# A nanobody against TFB5

The target is TFB5 from Sordariomycetes fungi, a small subunit of the general transcription and DNA repair factor IIH. The site is a patch of β-strands and an adjoining loop, mixing hydrophobic and polar side chains.

Target sequence: MPKARRGVLIECDPSIKSIIMNIDSENNEYILHDLDDTHLVIQENKIQDLKRKLDDRLKETVQEIERDSDSDRDVKDGKGR

Starting nanobody: QVQLQESGGGLVQAGGSLRLSCKASGIFRDIDVMTWYRQAPGKERELVALIDDDGVTVTVDSVKGRFTISRDNVQNTVYLEMNNLKPEDTAVYYCNAKDEEGGAQYWGQGTQVTVSS

A model of the two together, with the target as the first chain:
């Protein structure tokens, strides 16, 4: 690339940042800089792939909450909440 | 230890332009990221633009298309070219450098930018 690459600044709460860091942890292919608790710099050419993976992780989390609400089987003894 | 010196601030009319400079000097290995922040009276300091040692740049949406960050590695200087300035750009602009190894941060003293209508 003859030009310098562009990054995208992500501002998000720490819980979302943790998910992004988890996604990045295998190959370190997304995060260019971890600036502070609510800011990351992501490679511009990777931002769409990262958004897709983040959306998938968030959909899984929502579906797990819904399944736990609808199903209470083998939650073992019902004393856990 | 890294020392940062901002310059280029001043008073301009709306629609005008300024070019800020942040010269880094001192003993350091590699600066990972150099960042411009600004702080208006009564507001929190906010990130404006950054550039890293590979030349990757970021500019926040509020100044996108108006501000451009660049770097001169020979002079260890980072520039913020500000065009089409608006009164809401009035602030003290600070340069920040983040060290690659330990995440140590260094701050300049700031330079005042005032945009009059």
């Amino acid at each position: 690339m003859p030009k310098a690459r562009r990054g995208v600044l992500i501002e998000c709460d720490p819980s979302i940042k943790s998910i992004i860091m988890n996604i990045d942890s295998e190959n370190n292919e997304y995060i260019l800089h971890d600036l502070d608790d609510t800011h990351l710099v992501i490679q511009e050419n990777k931002i769409q792939d990262l958004k897709r993976k983040l959306d998938d992780r968030l959909k899984e989390t929502v579906q797990e909450i819904e399944r736990d609400s609808d199903s209470d089987r083998d939650v073992k003894d019902g004393k856990g909440r | 230890q890294v020392q940062l010196q901002e310059s280029g601030g001043g008073l301009v009319q709306a629609g005008g332009s300024l070019r800020l400079s942040c010269k880094a000097s001192g003993i350091f290995r590699d600066i990972d990221v150099m960042t411009w922040y600004r702080q208006a009276p009564g507001k929190e300091r906010e990130l404006v633009a950054l550039i890293d040692d590979d030349g990757v740049t970021v500019t926040v949406d509020s100044v996108k298309g108006r501000f451009t960050i660049s770097r001169d590695n020979v002079q260890n200087t980072v520039y913020l070219e500000m065009n089409n300035l608006k009164p809401e750009d009035t602030a003290v602009y600070y340069c920040n450098a983040k060290d690659e190894e330990g995440g140590a941060q260094y701050w300049g003293q700031g330079t005042q930018v005032t945009v009059s209508s």

Every structure and verdict on binding here comes from computation, with no experiment behind it. Each round mutates the incumbent, the best design so far. Numbering runs sequentially along each chain, not by an antibody scheme, and residues are the nanobody's unless marked as the target's.

## CDR1, CDR2 and the target's His33

Say we introduce Asp32Glu and Gly55Gln, where Asp32 hydrogen-bonds to target His33 and Gly55 grazes target Arg5. Is the prediction a gain, a loss or no real change?

No real change, so the incumbent stays. Glu32 keeps the bond and also packs against the histidine, and Gln55 pairs backbone to backbone with the arginine. Val56 loses touch with target Arg6, perhaps offsetting these additions.

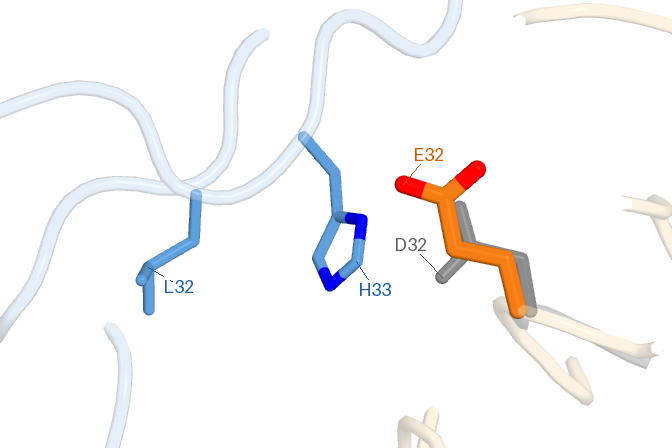
Asp32Glu beside target Leu32 and His33, with old side chains gray, new ones orange and target residues blue. The close-ups each come from a single predicted structure, whose polar contacts are dashed; the discussion ignores those that don't recur across predictions.

Asp52 also bonds to target His33 and rests against it, while Val58 lies on target Gly7, Leu9 and Val41. Would a variant with Asp32Glu, Asp52Ser, Gly55Tyr and Val58Thr outcompete the incumbent?

No, it is predicted to lose, and it has no reliable pose from which to read contacts. Glu32 is tolerated in the first round, so suspicion falls on the other three mutations.

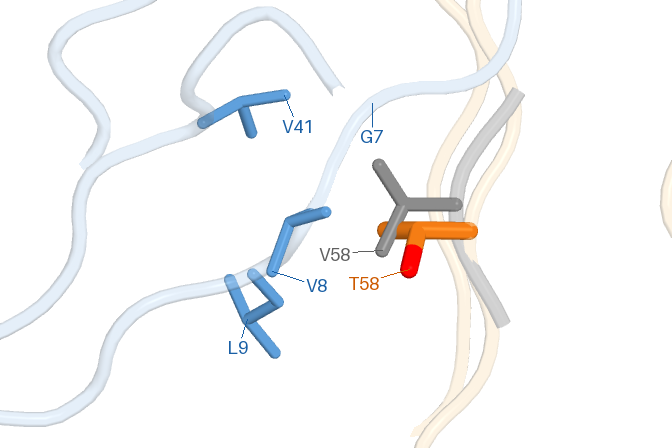
Val58Thr with target Gly7, Val8, Leu9 and Val41.

Val33 brushes target His33 and Leu35, and Leu50 packs against target Leu35 and Val41. Is the Val33Ile, Leu50Asp variant predicted to be the better binder?

No, it is predicted worse, with an uncertain placement. Burying a carboxylate against two hydrophobic side chains is a likely cost.

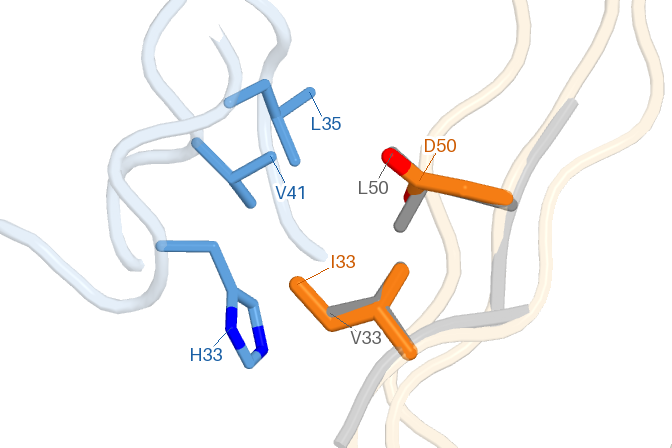
Leu50Asp and Val33Ile, overlaid on the incumbent's pose, with target His33, Leu35 and Val41.

How do Asp52Leu and Gly55Phe, replacing a partner of target His33 and a glycine near target Arg5, change predicted affinity?

They probably lower it, and no convincing complex emerges. Leucine resembles aspartate in shape, but its side chain cannot hydrogen-bond to the histidine.

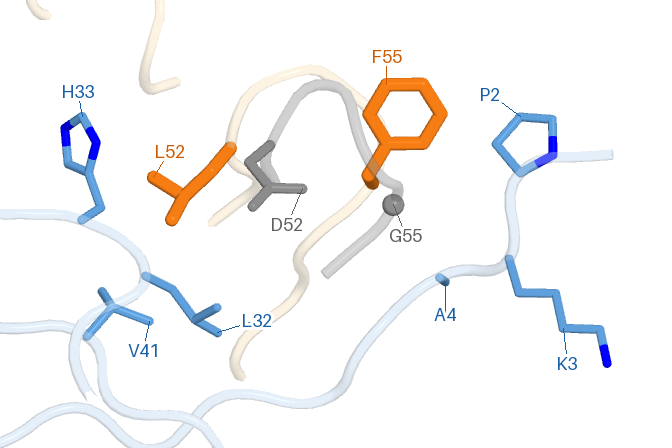
Asp52Leu and Gly55Phe with target residues including Ala4, Leu32 and His33.

Val56 lies against target Arg5, Arg6 and Leu32, and Thr57 pairs with the backbone of target Arg5 and Gly7. Would dropping the variant with Asp52His, Val56Trp, Thr57Ile and Val58Gly mean missing a better binder?

No, predicted binding declines and the pose is unresolved. Four contacting residues change together, though flexible glycine at 58 could well loosen the strand that pairs with the target.

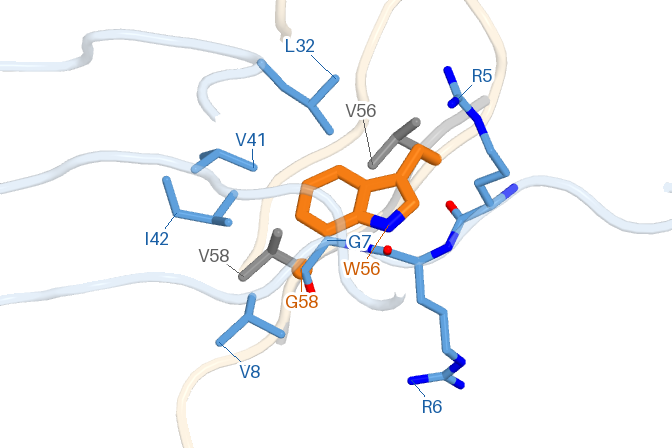
Val56Trp and Val58Gly, overlaid on the incumbent's pose, near target Arg5, Arg6, Gly7 and Val41.

Say Asp32Val and Asp52Met replace both aspartates that bond to target His33. Does modelled binding rise, fall or hold?

It falls, leaving no dependable pose. The histidine probably misses its polar partners.

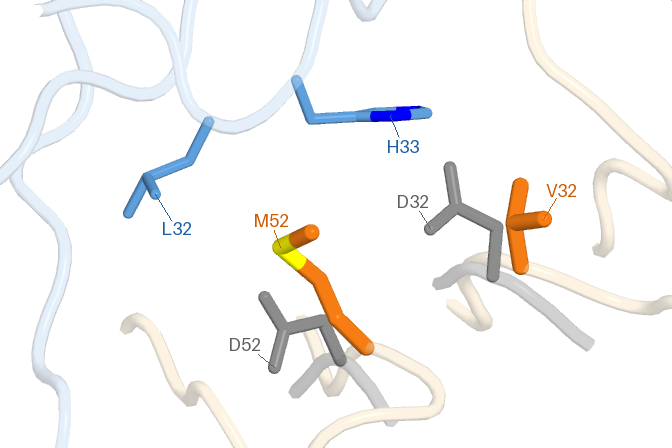
Asp52Met and Asp32Val with target Leu32 and His33.

## Around the target's Leu35 and Val41

Would Leu50Arg, Asp52Gly, Gly55Ser and Thr57Arg, at positions meeting the target's Leu35 and Val41, His33, Arg5 and Gly7, let a variant outcompete the incumbent?

No, it is expected to lose, and its placement is unclear. The added positive charge may sit poorly near the target's own arginines.

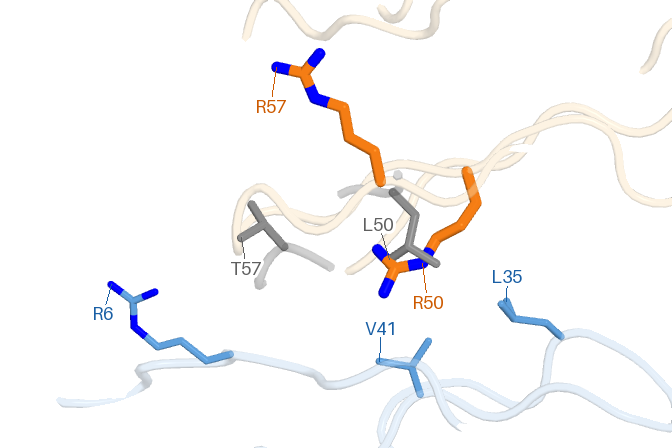
Leu50Arg and Thr57Arg with target Arg6, Leu35 and Val41.

Is a variant with just Leu50Arg and Asp52Glu, changing the contacts with target Leu35, Val41 and His33, predicted to bind better?

No, worse, again without a trustworthy pose. Glutamate keeps the charge at 52, so either its extra length or an arginine on the hydrophobic patch may be responsible.

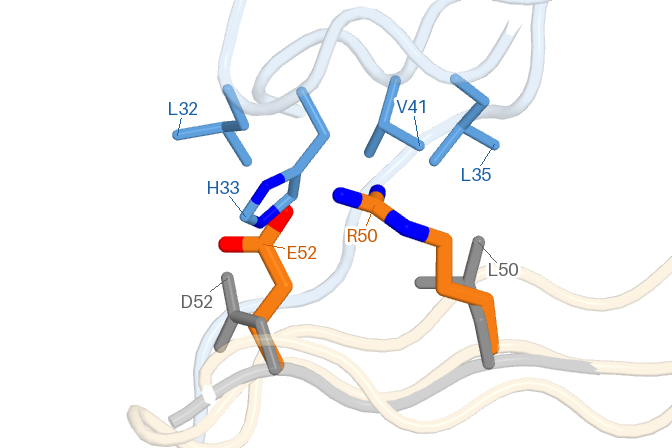
Leu50Arg and Asp52Glu, overlaid on the incumbent's pose, with target His33, Leu35 and Val41.

What do Val33Leu and Asp52Thr do to predicted affinity, given that Val33 skims target His33 and Leu35 and Asp52 bonds to that histidine?

They probably lower it, and the complex is poorly defined. Threonine can hydrogen-bond, but may lack the reach or charge needed here.

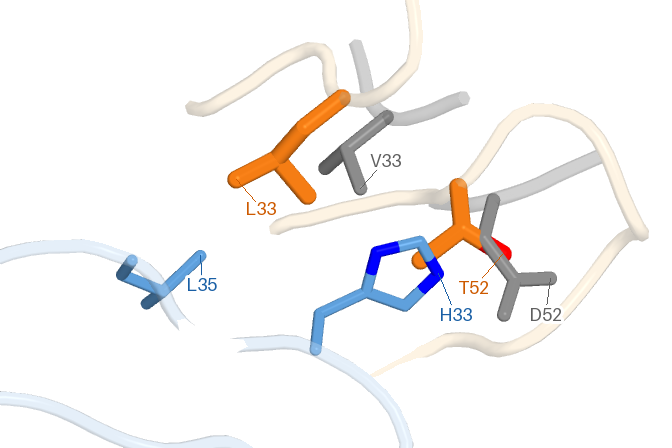
Asp52Thr and Val33Leu with target His33 and Leu35.

## CDR3 and the target's strands

Lys98 hydrogen-bonds to the backbone of target Asp34 and Leu35. Would skipping a variant that pairs Lys98Ile with Val33Leu mean missing a better binder?

No, it is predicted to bind about the same, and the incumbent stays. Leu33 packs against target His33, while Ile98 makes no lasting contact and Leu50 loses target Val41. Tolerance of Leu33 here points to Asp52Thr as the previous round's problem.

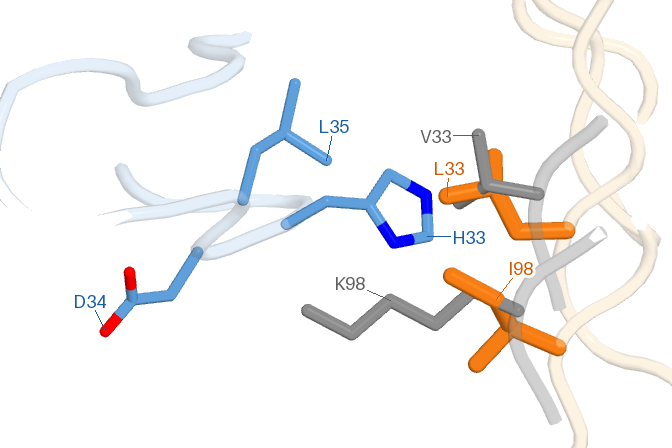
Val33Leu and Lys98Ile with target His33, Asp34 and Leu35.

Say we make Val58Asp and Glu100Tyr, where Val58 covers target Gly7, Leu9 and Val41 and Glu100 has no steady partner. Is the computed result a gain, a loss or neither?

A gain, and this variant becomes the incumbent. Asp58 packs against target Leu9 and hydrogen-bonds to its backbone, while Tyr100 stays unengaged. Elsewhere, Val33 settles on target Leu35, Tyr37 bonds to target Asp36, and Leu47 meets target Leu9. Val56 gives up target Leu32, and Thr57 its bond to target Gly7. The binder seems to reseat, perhaps because aspartate can satisfy an exposed strand backbone, though neither mutation is tested alone.

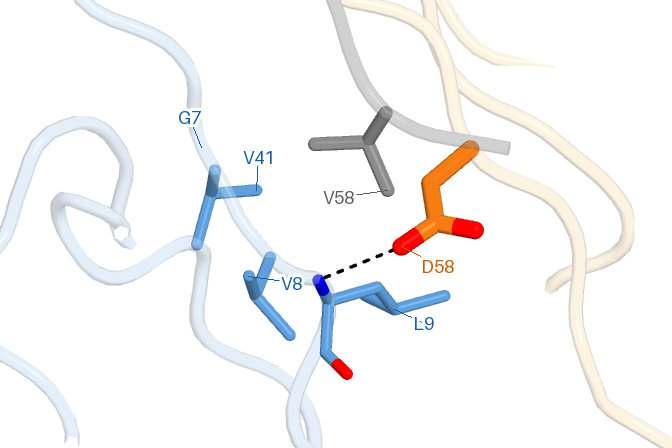
Val58Asp with target Gly7, Val8, Leu9 and Val41.

Now Asp32 bonds to target His33, Val33 packs against target His33 and Leu35, Thr35 touches that leucine, and Thr59 grazes target Leu9. Would Asp32Thr, Val33Leu, Thr35Met and Thr59Tyr outcompete the incumbent?

No, the variant is predicted to lose heavily, with no settled pose. Three larger side chains may crowd the reseated interface.

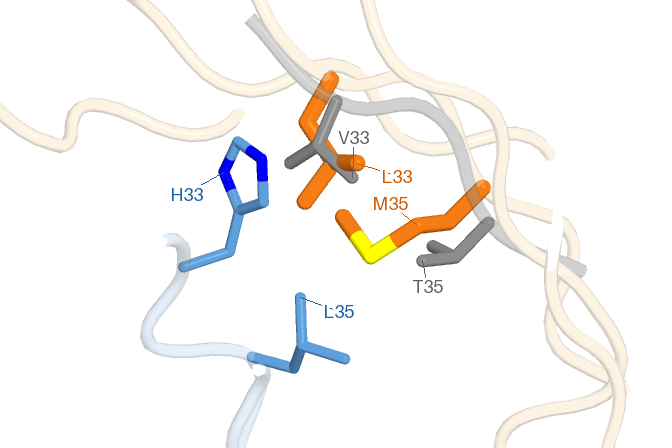
Val33Leu and Thr35Met with target His33 and Leu35.

Is the Thr35Ala, Lys98Arg variant, which alters the packing on target Leu35 and the bonds to the target's Asp34 and Leu35 backbone, predicted to be better?

No, far worse, and it cannot be placed reliably. Alanine may leave a gap, or arginine's broad tip may not fit where lysine does.

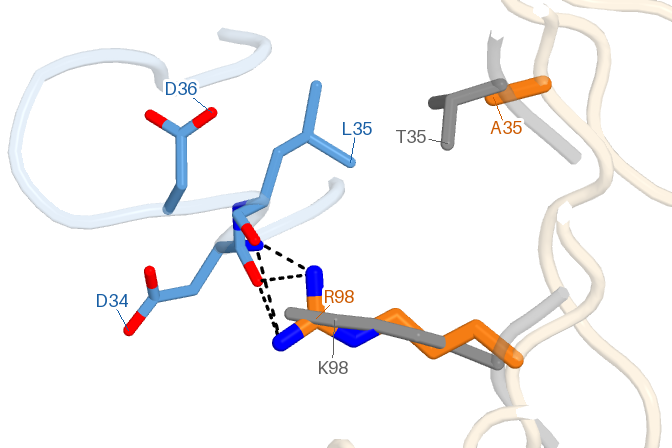
Lys98Arg and Thr35Ala with target Asp34, Leu35 and Asp36.

How do Thr35Asp and Asp52Ser, replacing partners of target Leu35 and His33 respectively, affect modelled affinity?

They lower it sharply, and the pose is doubtful. A charge beside the leucine and a weakened histidine contact are both plausible causes.

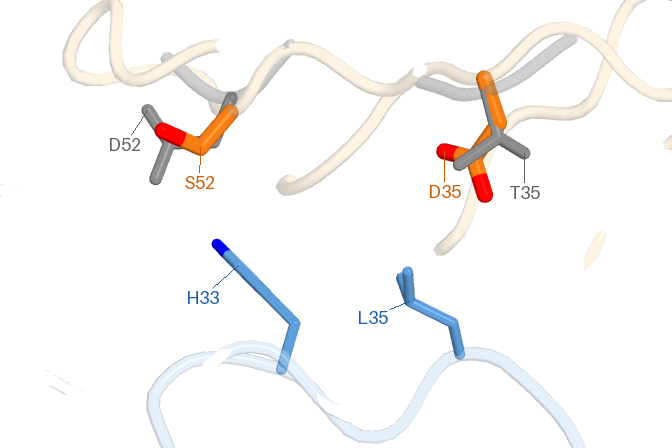
Asp52Ser and Thr35Asp, overlaid on the incumbent's pose, with target His33 and Leu35.

## The loops near the target's Arg6 and Gly7

Val56 now rests on target Arg6 and Gly7, and Lys98 still holds the target's backbone. Would discarding Val56Asp with Lys98Tyr mean missing a better binder?

No, predicted binding drops steeply and no clear pose remains. Aspartate offers little packing surface, and tyrosine may be too bulky at 98.

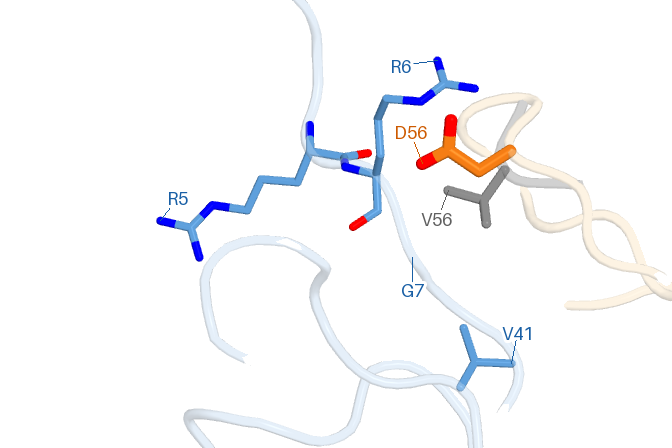
Val56Asp, overlaid on the incumbent's pose, with target Arg5, Arg6, Gly7 and Val41.

Say we combine Asp30Gly, at a position with no steady contact, and Val56Tyr, over target Arg6 and Gly7. Is a gain, a loss or no change expected?

A gain, and both mutations carry forward. Tyr56 packs against target Gly7 and Val41 and hydrogen-bonds to the backbone of target Leu9, while Gly30 stays clear. The ring probably uses the room above the target's glycine, though Gly30 could help indirectly.

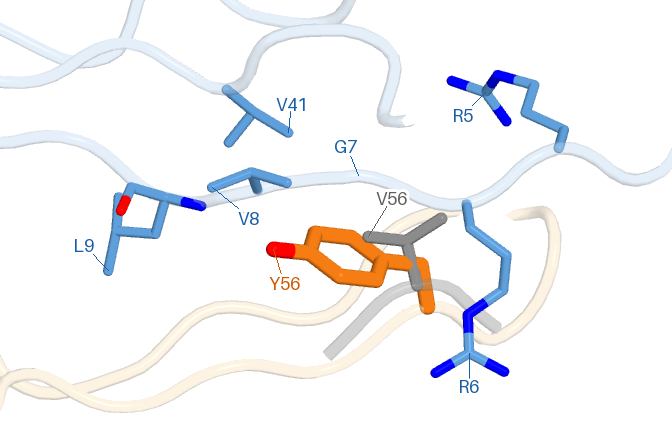
Val56Tyr with target Arg6, Gly7, Leu9 and Val41.

Asp54 forms a salt bridge with target Arg5, Asp53 grazes that arginine, and Arg29 and Gly102 have no stable contacts. Would Arg29Ser, Asp53Ser, Asp54Glu and Gly102Arg outcompete the incumbent?

Yes, the variant is predicted to win and takes its place. Glu54 packs against target Arg6, and the other three new residues have no steady partner. Leu47 reaches target Leu35, Tyr100 bonds to target His33, and Tyr56 switches its bond from the backbone of target Leu9 to that of Gly7. Asp32 loses its bond to target His33, and Lys98 its bond to target Asp34. These trades do not clearly explain the gain.

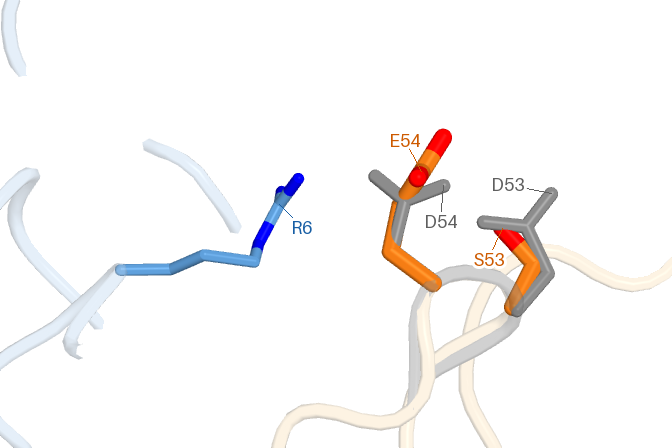
Asp54Glu and Asp53Ser near target Arg6, with the earlier binder overlaid on the variant's pose.

## The whole interface

The best design carries Arg29Ser, Asp30Gly, Asp53Ser, Asp54Glu, Val56Tyr, Val58Asp, Glu100Tyr and Gly102Arg. It is predicted to bind far better than the start, with a confidently modelled interface.

Final nanobody: QVQLQESGGGLVQAGGSLRLSCKASGIFSGIDVMTWYRQAPGKERELVALIDSEGYTDTVDSVKGRFTISRDNVQNTVYLEMNNLKPEDTAVYYCNAKDYERGAQYWGQGTQVTVSS

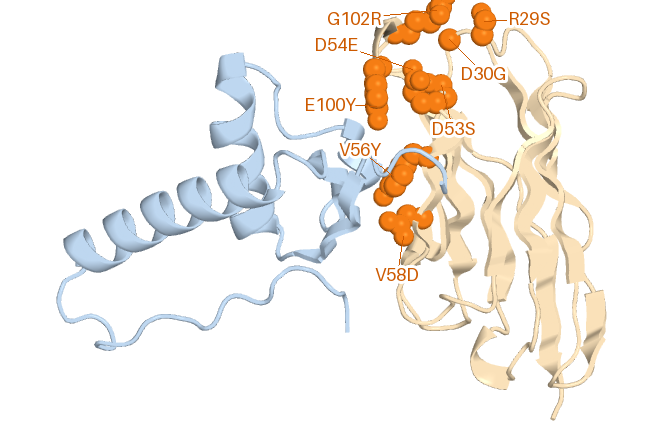
The final complex, with the target pale blue, the binder pale orange and side chains that differ from the start as orange spheres.

The predictions favor a hydrophobic center, with Val33, Leu47 and Leu50 covering the target's Leu9, Leu35 and Val41. Around it they favor well-placed hydrogen-bonding side chains. Asp52 bonds to target His33 and forms a salt bridge with target Arg6, and Tyr100 also engages the histidine. Framework Tyr37 bonds to target Asp36 and, like Lys98, to the backbone of target Leu35. Along CDR2, the favored combination is Glu54 against target Arg6, aromatic Tyr56 over target Gly7 and Val41, and short Asp58 against target Leu9.

The predictions discourage replacing Asp52 or Thr35, putting a charge at 50, and using arginine or tyrosine at 98. Every such variant loses, but each carries other mutations too, so these warnings rest on patterns across combinations.